# A minibinder for a cyanobacterial Sel1 repeat protein

The target is a Sel1 repeat family protein from Cyanophyceae, or possibly one domain of it. Its largely helical binding site combines exposed hydrophobic side chains with amides and arginines.

Target sequence: MSEARFPGYLEYQQQDFEAAWPKVIRAAEAGNAEAQCMVGTLYQLGLGAKIDSDKAIEWYERSSAQGYSVATNNLAGMLAIRGEHERSRQLYRLSRQQGFEHSPTISG

Starting binder, 92 residues: MDFIDKKMDFKEELEKSLKEKGVTANGEIFMLKDFAFALNIVDGKVDVEVIRRGKKSYDDLSDDDKKLLEDVEKIIQEAAEEFLEEWEKENQ

Predicted structure:
């Protein structure tokens, strides 16, 4: 449970985002849902890469499609700021069905 | 009104109260300068995580900037605690 889940996980948790980036992106490309969510956050906040909300949404969508509740929650928040409020509300409810309890996106 | 609806209203009001301090919302995260604040509510407890977005360390910030970050963190923490207290009172 507390072991490193994939290369780059520890660097990300320590907020060393430049060191985390190349490792987390490889894990995300390999299909790891938690890593995909982390890549979404890296793009959303510009951590080790330039801010790119379109890419953030794409990566959150990939992670959410695997049932990763944190990504579904974060996707809902981004859609709300784009004015897609009905879809956002549906995604927040889906996220809770997937097990989300409002855990931190960055630290967790 | 369920928890999600109330949380969305709470977040909107919090965003308004922080706007004049230069804070903007980015999805579930509040942004100020080279920092982000992630609000975490787990099992009835509130925690605000501060995330560095730039390379400048906290120790290199001016005293005014340190005070602003601390004030914003505290505002988010206290507002979320108040929201949870109100929710619990209404749903006991």

Initially, the binder's first helix lies against target R89, Y92, R93 and R96, while its strands and loops meet target Q15, Q44, L45, L47 and N73. All structures and binding effects here come from computation, not measurement. Each mutant is made from, and compared with, the best design so far, called the template.

## F3T+I41F+E49A

Consider F3T+I41F+E49A, which is predicted to worsen binding. In the first helix, F3 rests against target R96, which the smaller threonine hardly reaches. On the strands, F41 only grazes the target and A49 gives up a marginal contact, so nothing evidently replaces the lost packing.

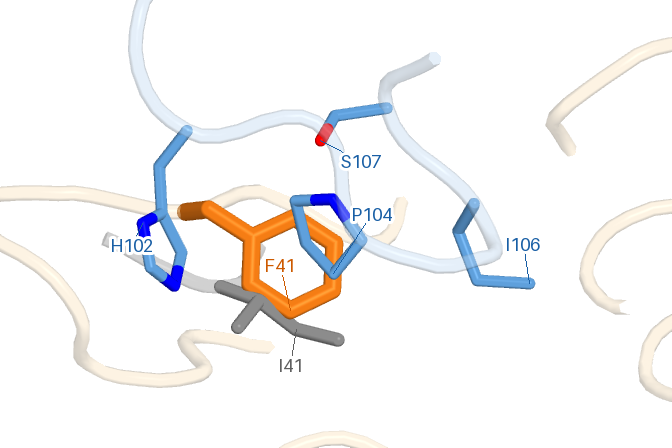
I41F near target H102, I106 and S107, with the old side chain gray, the new one orange and target residues blue. The close-ups each come from a single predicted structure, whose polar contacts are dashed; the text counts only contacts that most of the models share.

## I4Y

Provided I4Y is present, the binder's hold is expected to tighten. Isoleucine in the first helix touches target Y92 alone; tyrosine also lies against H85, S88 and R89 and hydrogen-bonds to H85. The binder shifts, and its K11 bonds to target Y92. These gains plausibly outweigh losses that include a salt bridge to target R93. This mutant becomes the template.

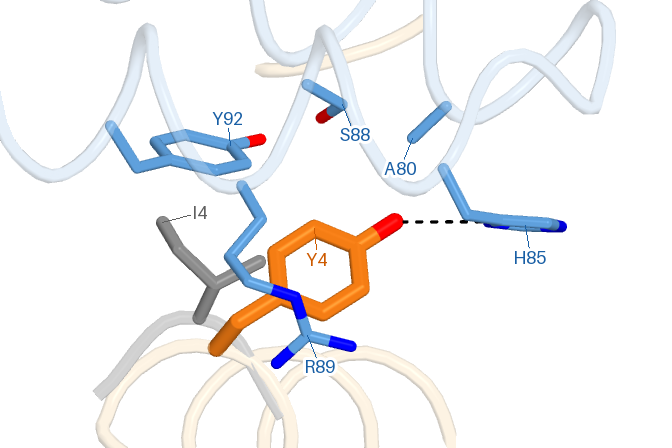
I4Y among target H85, S88, R89 and Y92, with the old binder laid onto the new pose.

## F3D+D43I+R52L

Once F3D+D43I+R52L is made, the modelled interaction is severely undermined. Position 3 leaves target R96, and loop position 43 loses its hydrogen bond to target S103. On strand 4, L52 keeps the backbone bond to target Q15 but cannot reproduce arginine's side-chain bonds.

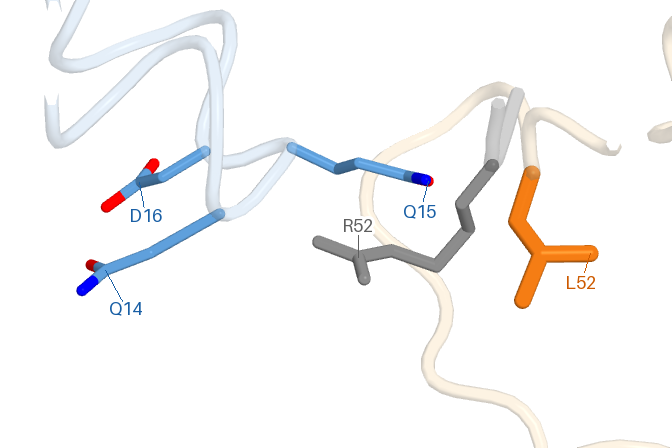
R52L beside target Q14, Q15 and D16.

## Y4L+K7Y+K11L

Consider Y4L+K7Y+K11L, which greatly worsens predicted binding. The leucines cannot make the first helix's hydrogen bonds to target H85 and Y92, and Y7 finds no lasting partner. The binder also moves, breaking bonds between its N26 and target Q44.

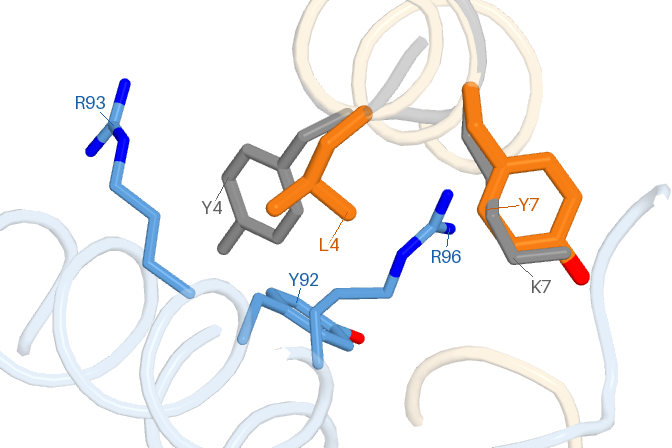
Y4L and K7Y near target Y92, R93 and R96, with the old binder laid onto the new pose.

## D43E

With D43E present, the computed hold loosens. The loop aspartate hydrogen-bonds to target S103, whereas glutamate settles against G99 and F100. Since the charge is unchanged, side-chain length probably matters here.

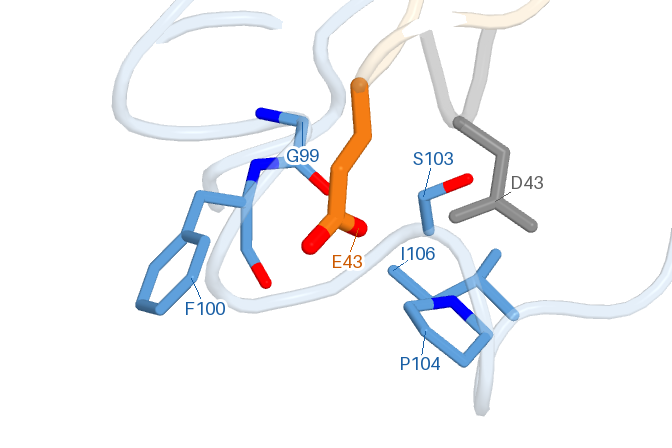
D43E near target G99, F100 and S103.

## G27Y

Once G27Y is made, the predicted interaction is badly undermined, and the binder cannot be placed reliably. The loop glycine just brushes target G77, M78 and I81, suggesting that there is too little room for a ring.

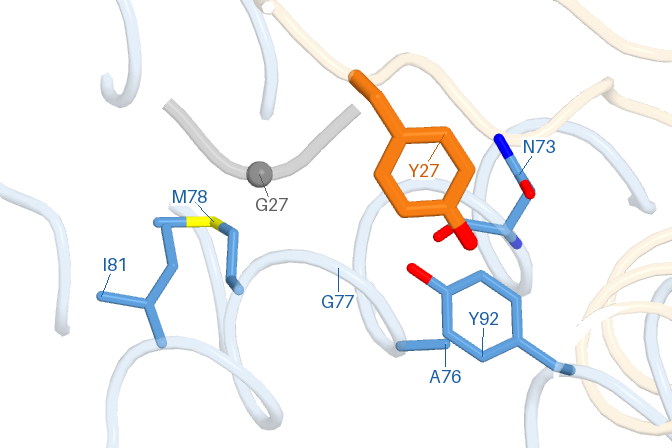
G27Y laid onto the template's pose, near target G77, M78 and I81.

## D5E+N40R+R53A

Consider D5E+N40R+R53A, which weakens modelled binding. Helix position 5 loses its salt bridge to target R89, strand position 40 trades a hydrogen bond to target N73 for contact with V70, and loop position 53 nearly lets go of target L47. Any of these losses could contribute.

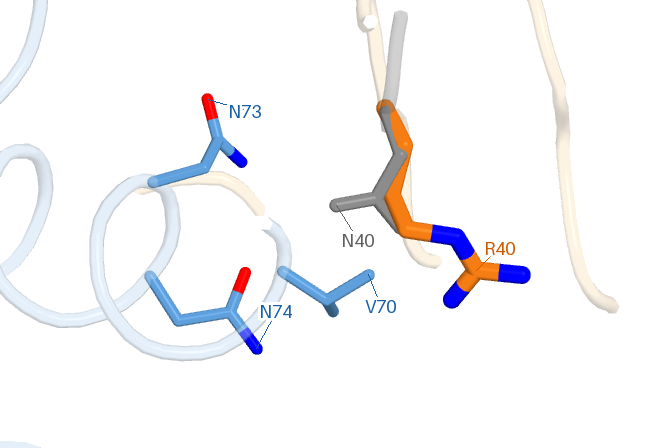
N40R beside target V70, N73 and N74.

## F3Y

Provided F3Y is present, the predicted hold tightens. The ring stays against target R96 and now meets Y92 too. This broader packing may explain the gain, although binder M31 leaves target L45. The change is carried forward.

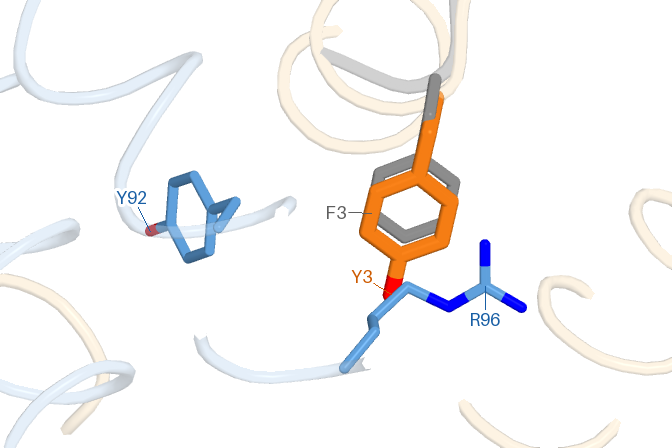
F3Y with target Y92 and R96.

## D2Q+Y3E+Y4L

Once D2Q+Y3E+Y4L is made, the computed interaction is much weaker. The salt bridge from binder D2 to target R89 disappears along with the packing of both tyrosines. In the shifted pose, none of the replacements engages the target consistently.

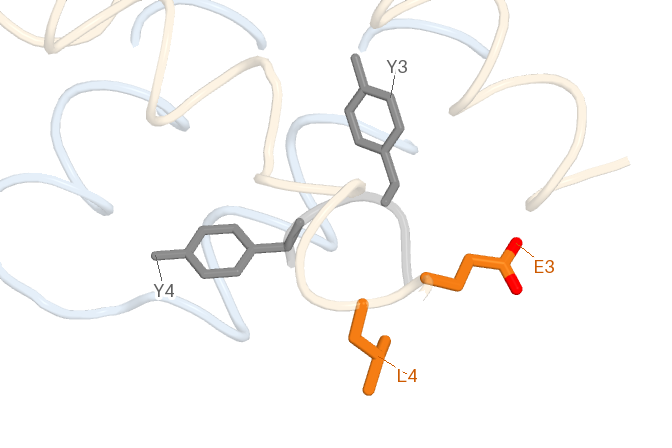
Y4L and Y3E, with the old binder laid onto the new pose.

## I29F

Consider I29F, which is expected to leave binding about the same. On strand 2, phenylalanine adds target Q44 to the existing L45 contact. However, the binder shifts and loses other contacts, including the backbone bond from its L39 to target N73, perhaps cancelling the gain. The template keeps I29.

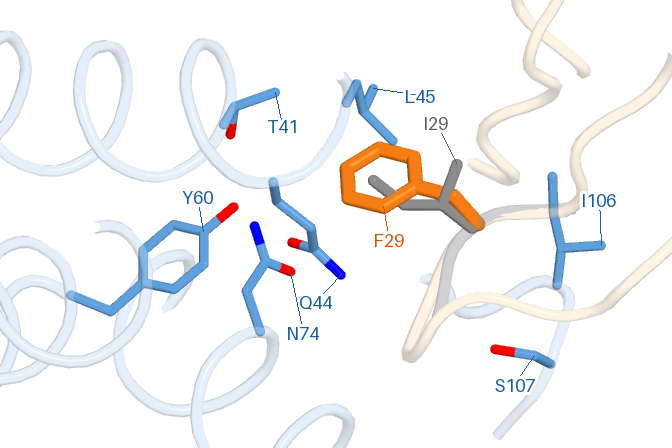
I29F near target T41, Q44 and L45.

## Y3W+K7E+I29V

With Y3W+K7E+I29V present, the hold is predicted to loosen. Tryptophan meets target I106 instead of Y92 and R96, and E7 loses lysine's contact with Y92. Binder V29 still reaches target L45, so the helix changes are the likelier cause.

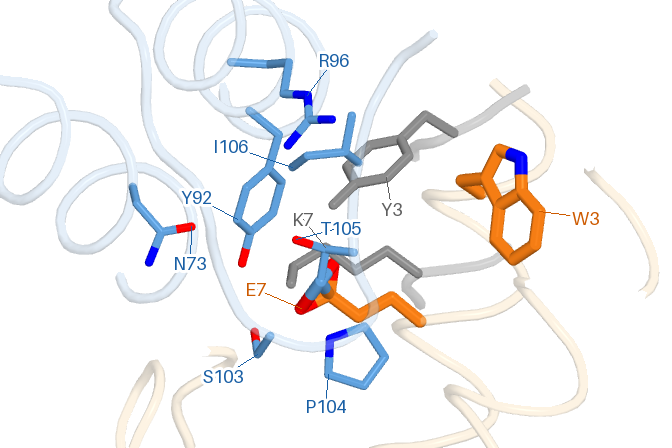
Y3W and K7E near target Y92, R96 and I106.

## E28A

Once E28A is made, the modelled interaction is severely undermined, leaving no dependable bound arrangement. This loop glutamate lies against target N73 and Y92 and hydrogen-bonds to both. Alanine cannot bridge them, which suggests that the bridge anchors the binder.

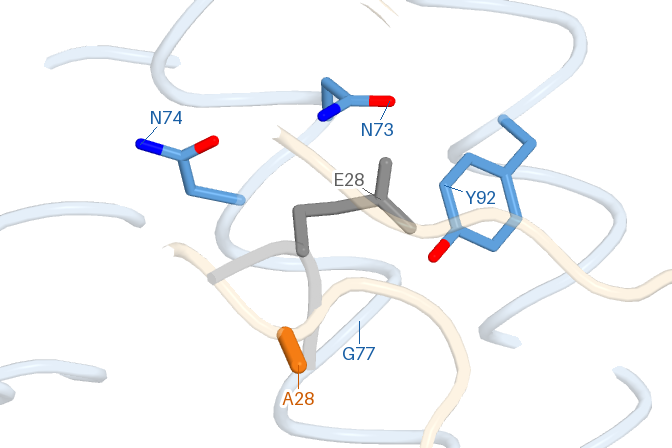
E28A beside target N73, N74 and Y92.

## E28N+I41F+K67E

Consider E28N+I41F+K67E, which makes predicted binding far worse. The shorter, neutral N28 bonds to target Y92 but no longer to N73, and binder Y4 loses target H85 as the pose moves. Positions 41 and 67 lack stable contacts before and after, pointing tentatively to position 28.

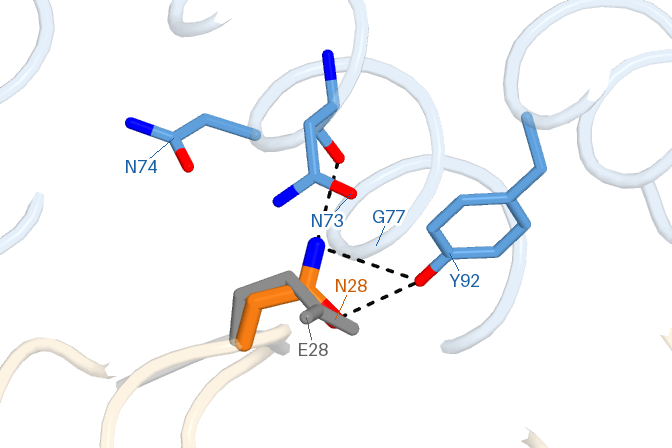
E28N beside target N73, N74 and Y92.

## Y4H+D5E+E28Q

Provided Y4H+D5E+E28Q is present, the computed hold loosens drastically. The original residues bond to target H85, R89, N73 and Y92. The replacements look conservative, but without a trustworthy bound structure their contacts cannot be assessed.

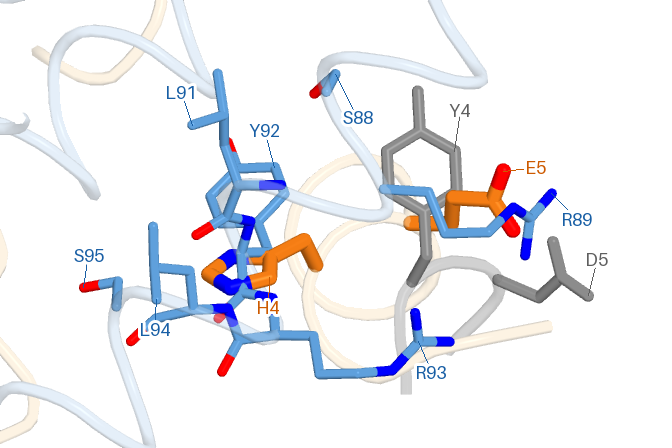
Y4H and D5E laid onto the template's pose, near target S88, R89 and Y92.

## K7R+G27S+R52M

Once K7R+G27S+R52M is made, the predicted interaction is greatly weakened. R7 and S27 gain hydrogen bonds to target N73 and the M78 backbone respectively, while M52 loses a side-chain bond to target Q15. These contacts do not explain so large a decline; crowding at position 27 is one possibility.

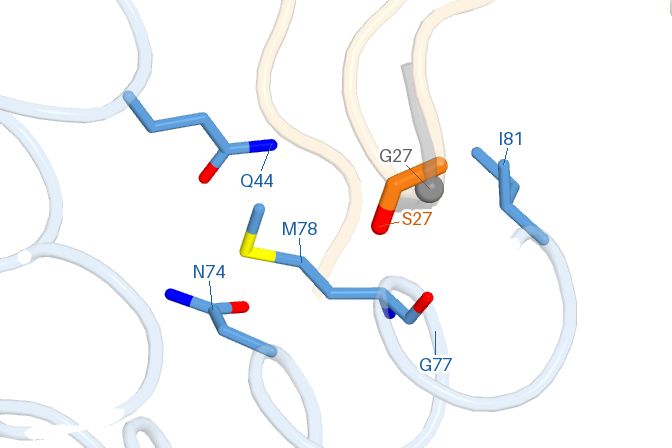
G27S near target G77, M78 and I81.

## K7Y+I29F+N40Q

Consider K7Y+I29F+N40Q, which is predicted to improve binding. Y7 replaces lysine against target Y92, F29 spreads across target T41, Q44 and L45, and Q40 retains only a glancing contact with target V70. Binder D2 also regains its salt bridge to target R93. Because I29F alone makes little difference, the benefit seems to need at least one companion change. All three enter the template.

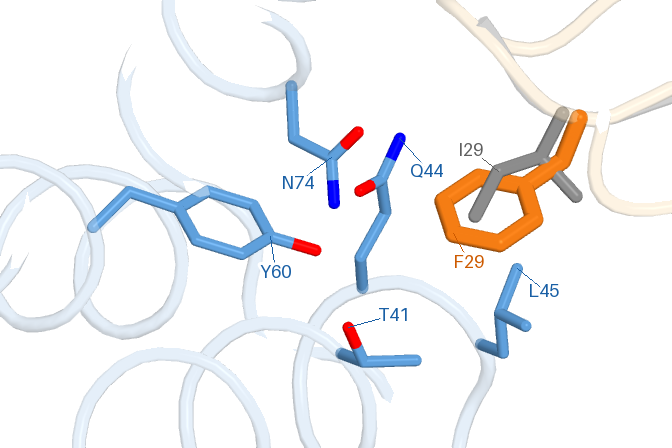
I29F among target T41, Q44, L45 and Y60.

## E28T+V50Y+I51Y

With E28T+V50Y+I51Y present, the modelled hold loosens sharply. Threonine bonds to target N74 instead of N73 and Y92. On strand 4, Y50 preserves the backbone bond to target Q15, and Y51 adds packing against target Y12 and L45. The extra surface apparently cannot replace the glutamate bridge.

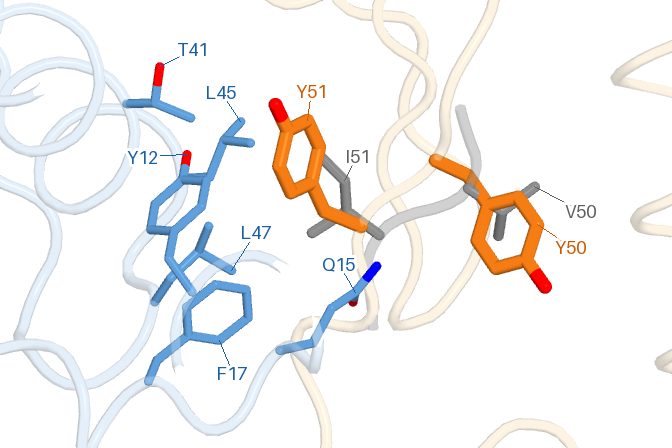
I51Y and V50Y near target Y12, Q15, F17 and L47.

## Y4V+A25G+V50L

Once Y4V+A25G+V50L is made, the computed interaction is strengthened. Valine gives up the bond to target H85 and nestles against R89, Y92 and R93. The binder resettles: D5 pairs with target R93 and Y7 reaches target H102, though D2 loses target R89. G25 has no lasting contact and L50 keeps the same backbone bond, so the helix's new fit is a plausible but unproven cause. All three changes are kept.

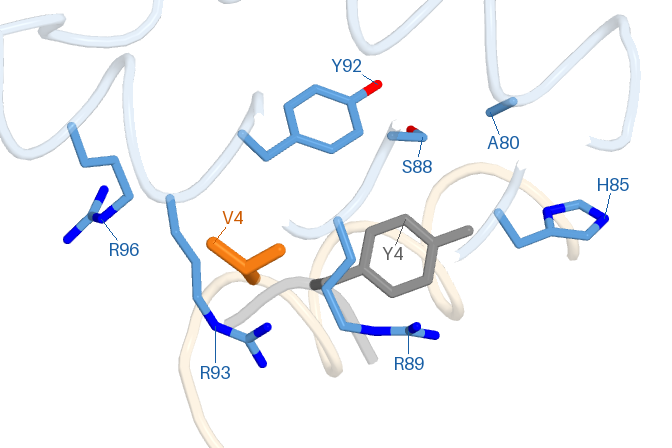
Y4V among target H85, R89, Y92 and R93.

## V4E+F29L+R53V

Consider V4E+F29L+R53V, which greatly worsens predicted binding and leaves the binder's placement uncertain. It puts charge at a packing position, removes the ring beside target Q44, and removes the arginine that bonds to the backbone of target L45. Their separate effects are unknown.

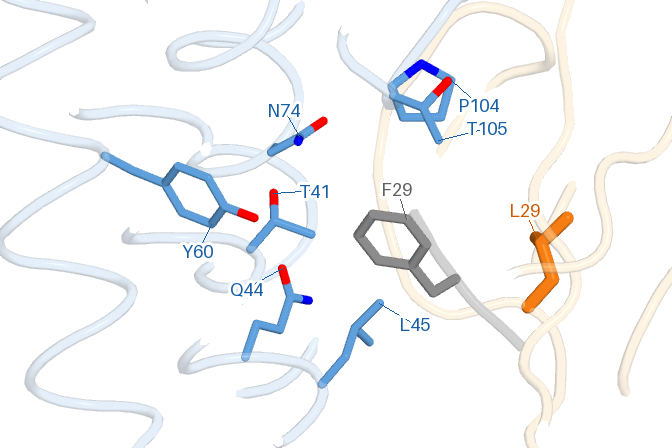
F29L laid onto the template's pose, near target T41, Q44 and L45.

## What the target favors

The best design carries F3Y+I4V+K7Y+A25G+I29F+N40Q+V50L. It is predicted to bind far better than the starting binder, with a confidently modelled interface.

Final sequence: MDYVDKYMDFKEELEKSLKEKGVTGNGEFFMLKDFAFALQIVDGKVDVELIRRGKKSYDDLSDDDKKLLEDVEKIIQEAAEEFLEEWEKENQ

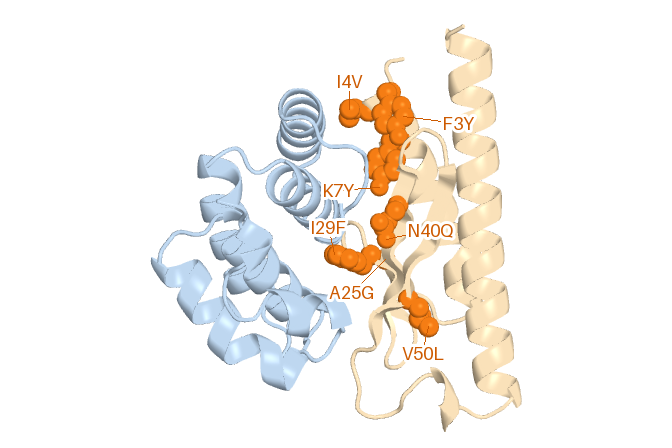
The final complex, with the target pale blue, the binder pale orange and side chains that differ from the start as orange spheres.

The predictions favor glutamate at binder position 28, bridging target N73 and Y92, with glycine beside it at 27. Every mutant that replaces either fares far worse. Around target Y92 and the nearby arginines, they favor tyrosine at binder position 3, an uncharged packing residue such as valine or tyrosine at 4, and aspartates at 2 and 5. Binder Y7 and K11 also fit this patch, although neither is tested alone.

Across the sheet, the favored design keeps N26 bonded to target Q44, hydrophobic residues at 29, 31 and 51 against target L45, F17 and L47, and backbone bonds from 50 and 52 to target Q15. It also retains D43, R52 and R53. The predictions argue against acidic residues at 3 or 4, against added bulk at 27, and against giving up the glutamate bridge for extra packing elsewhere.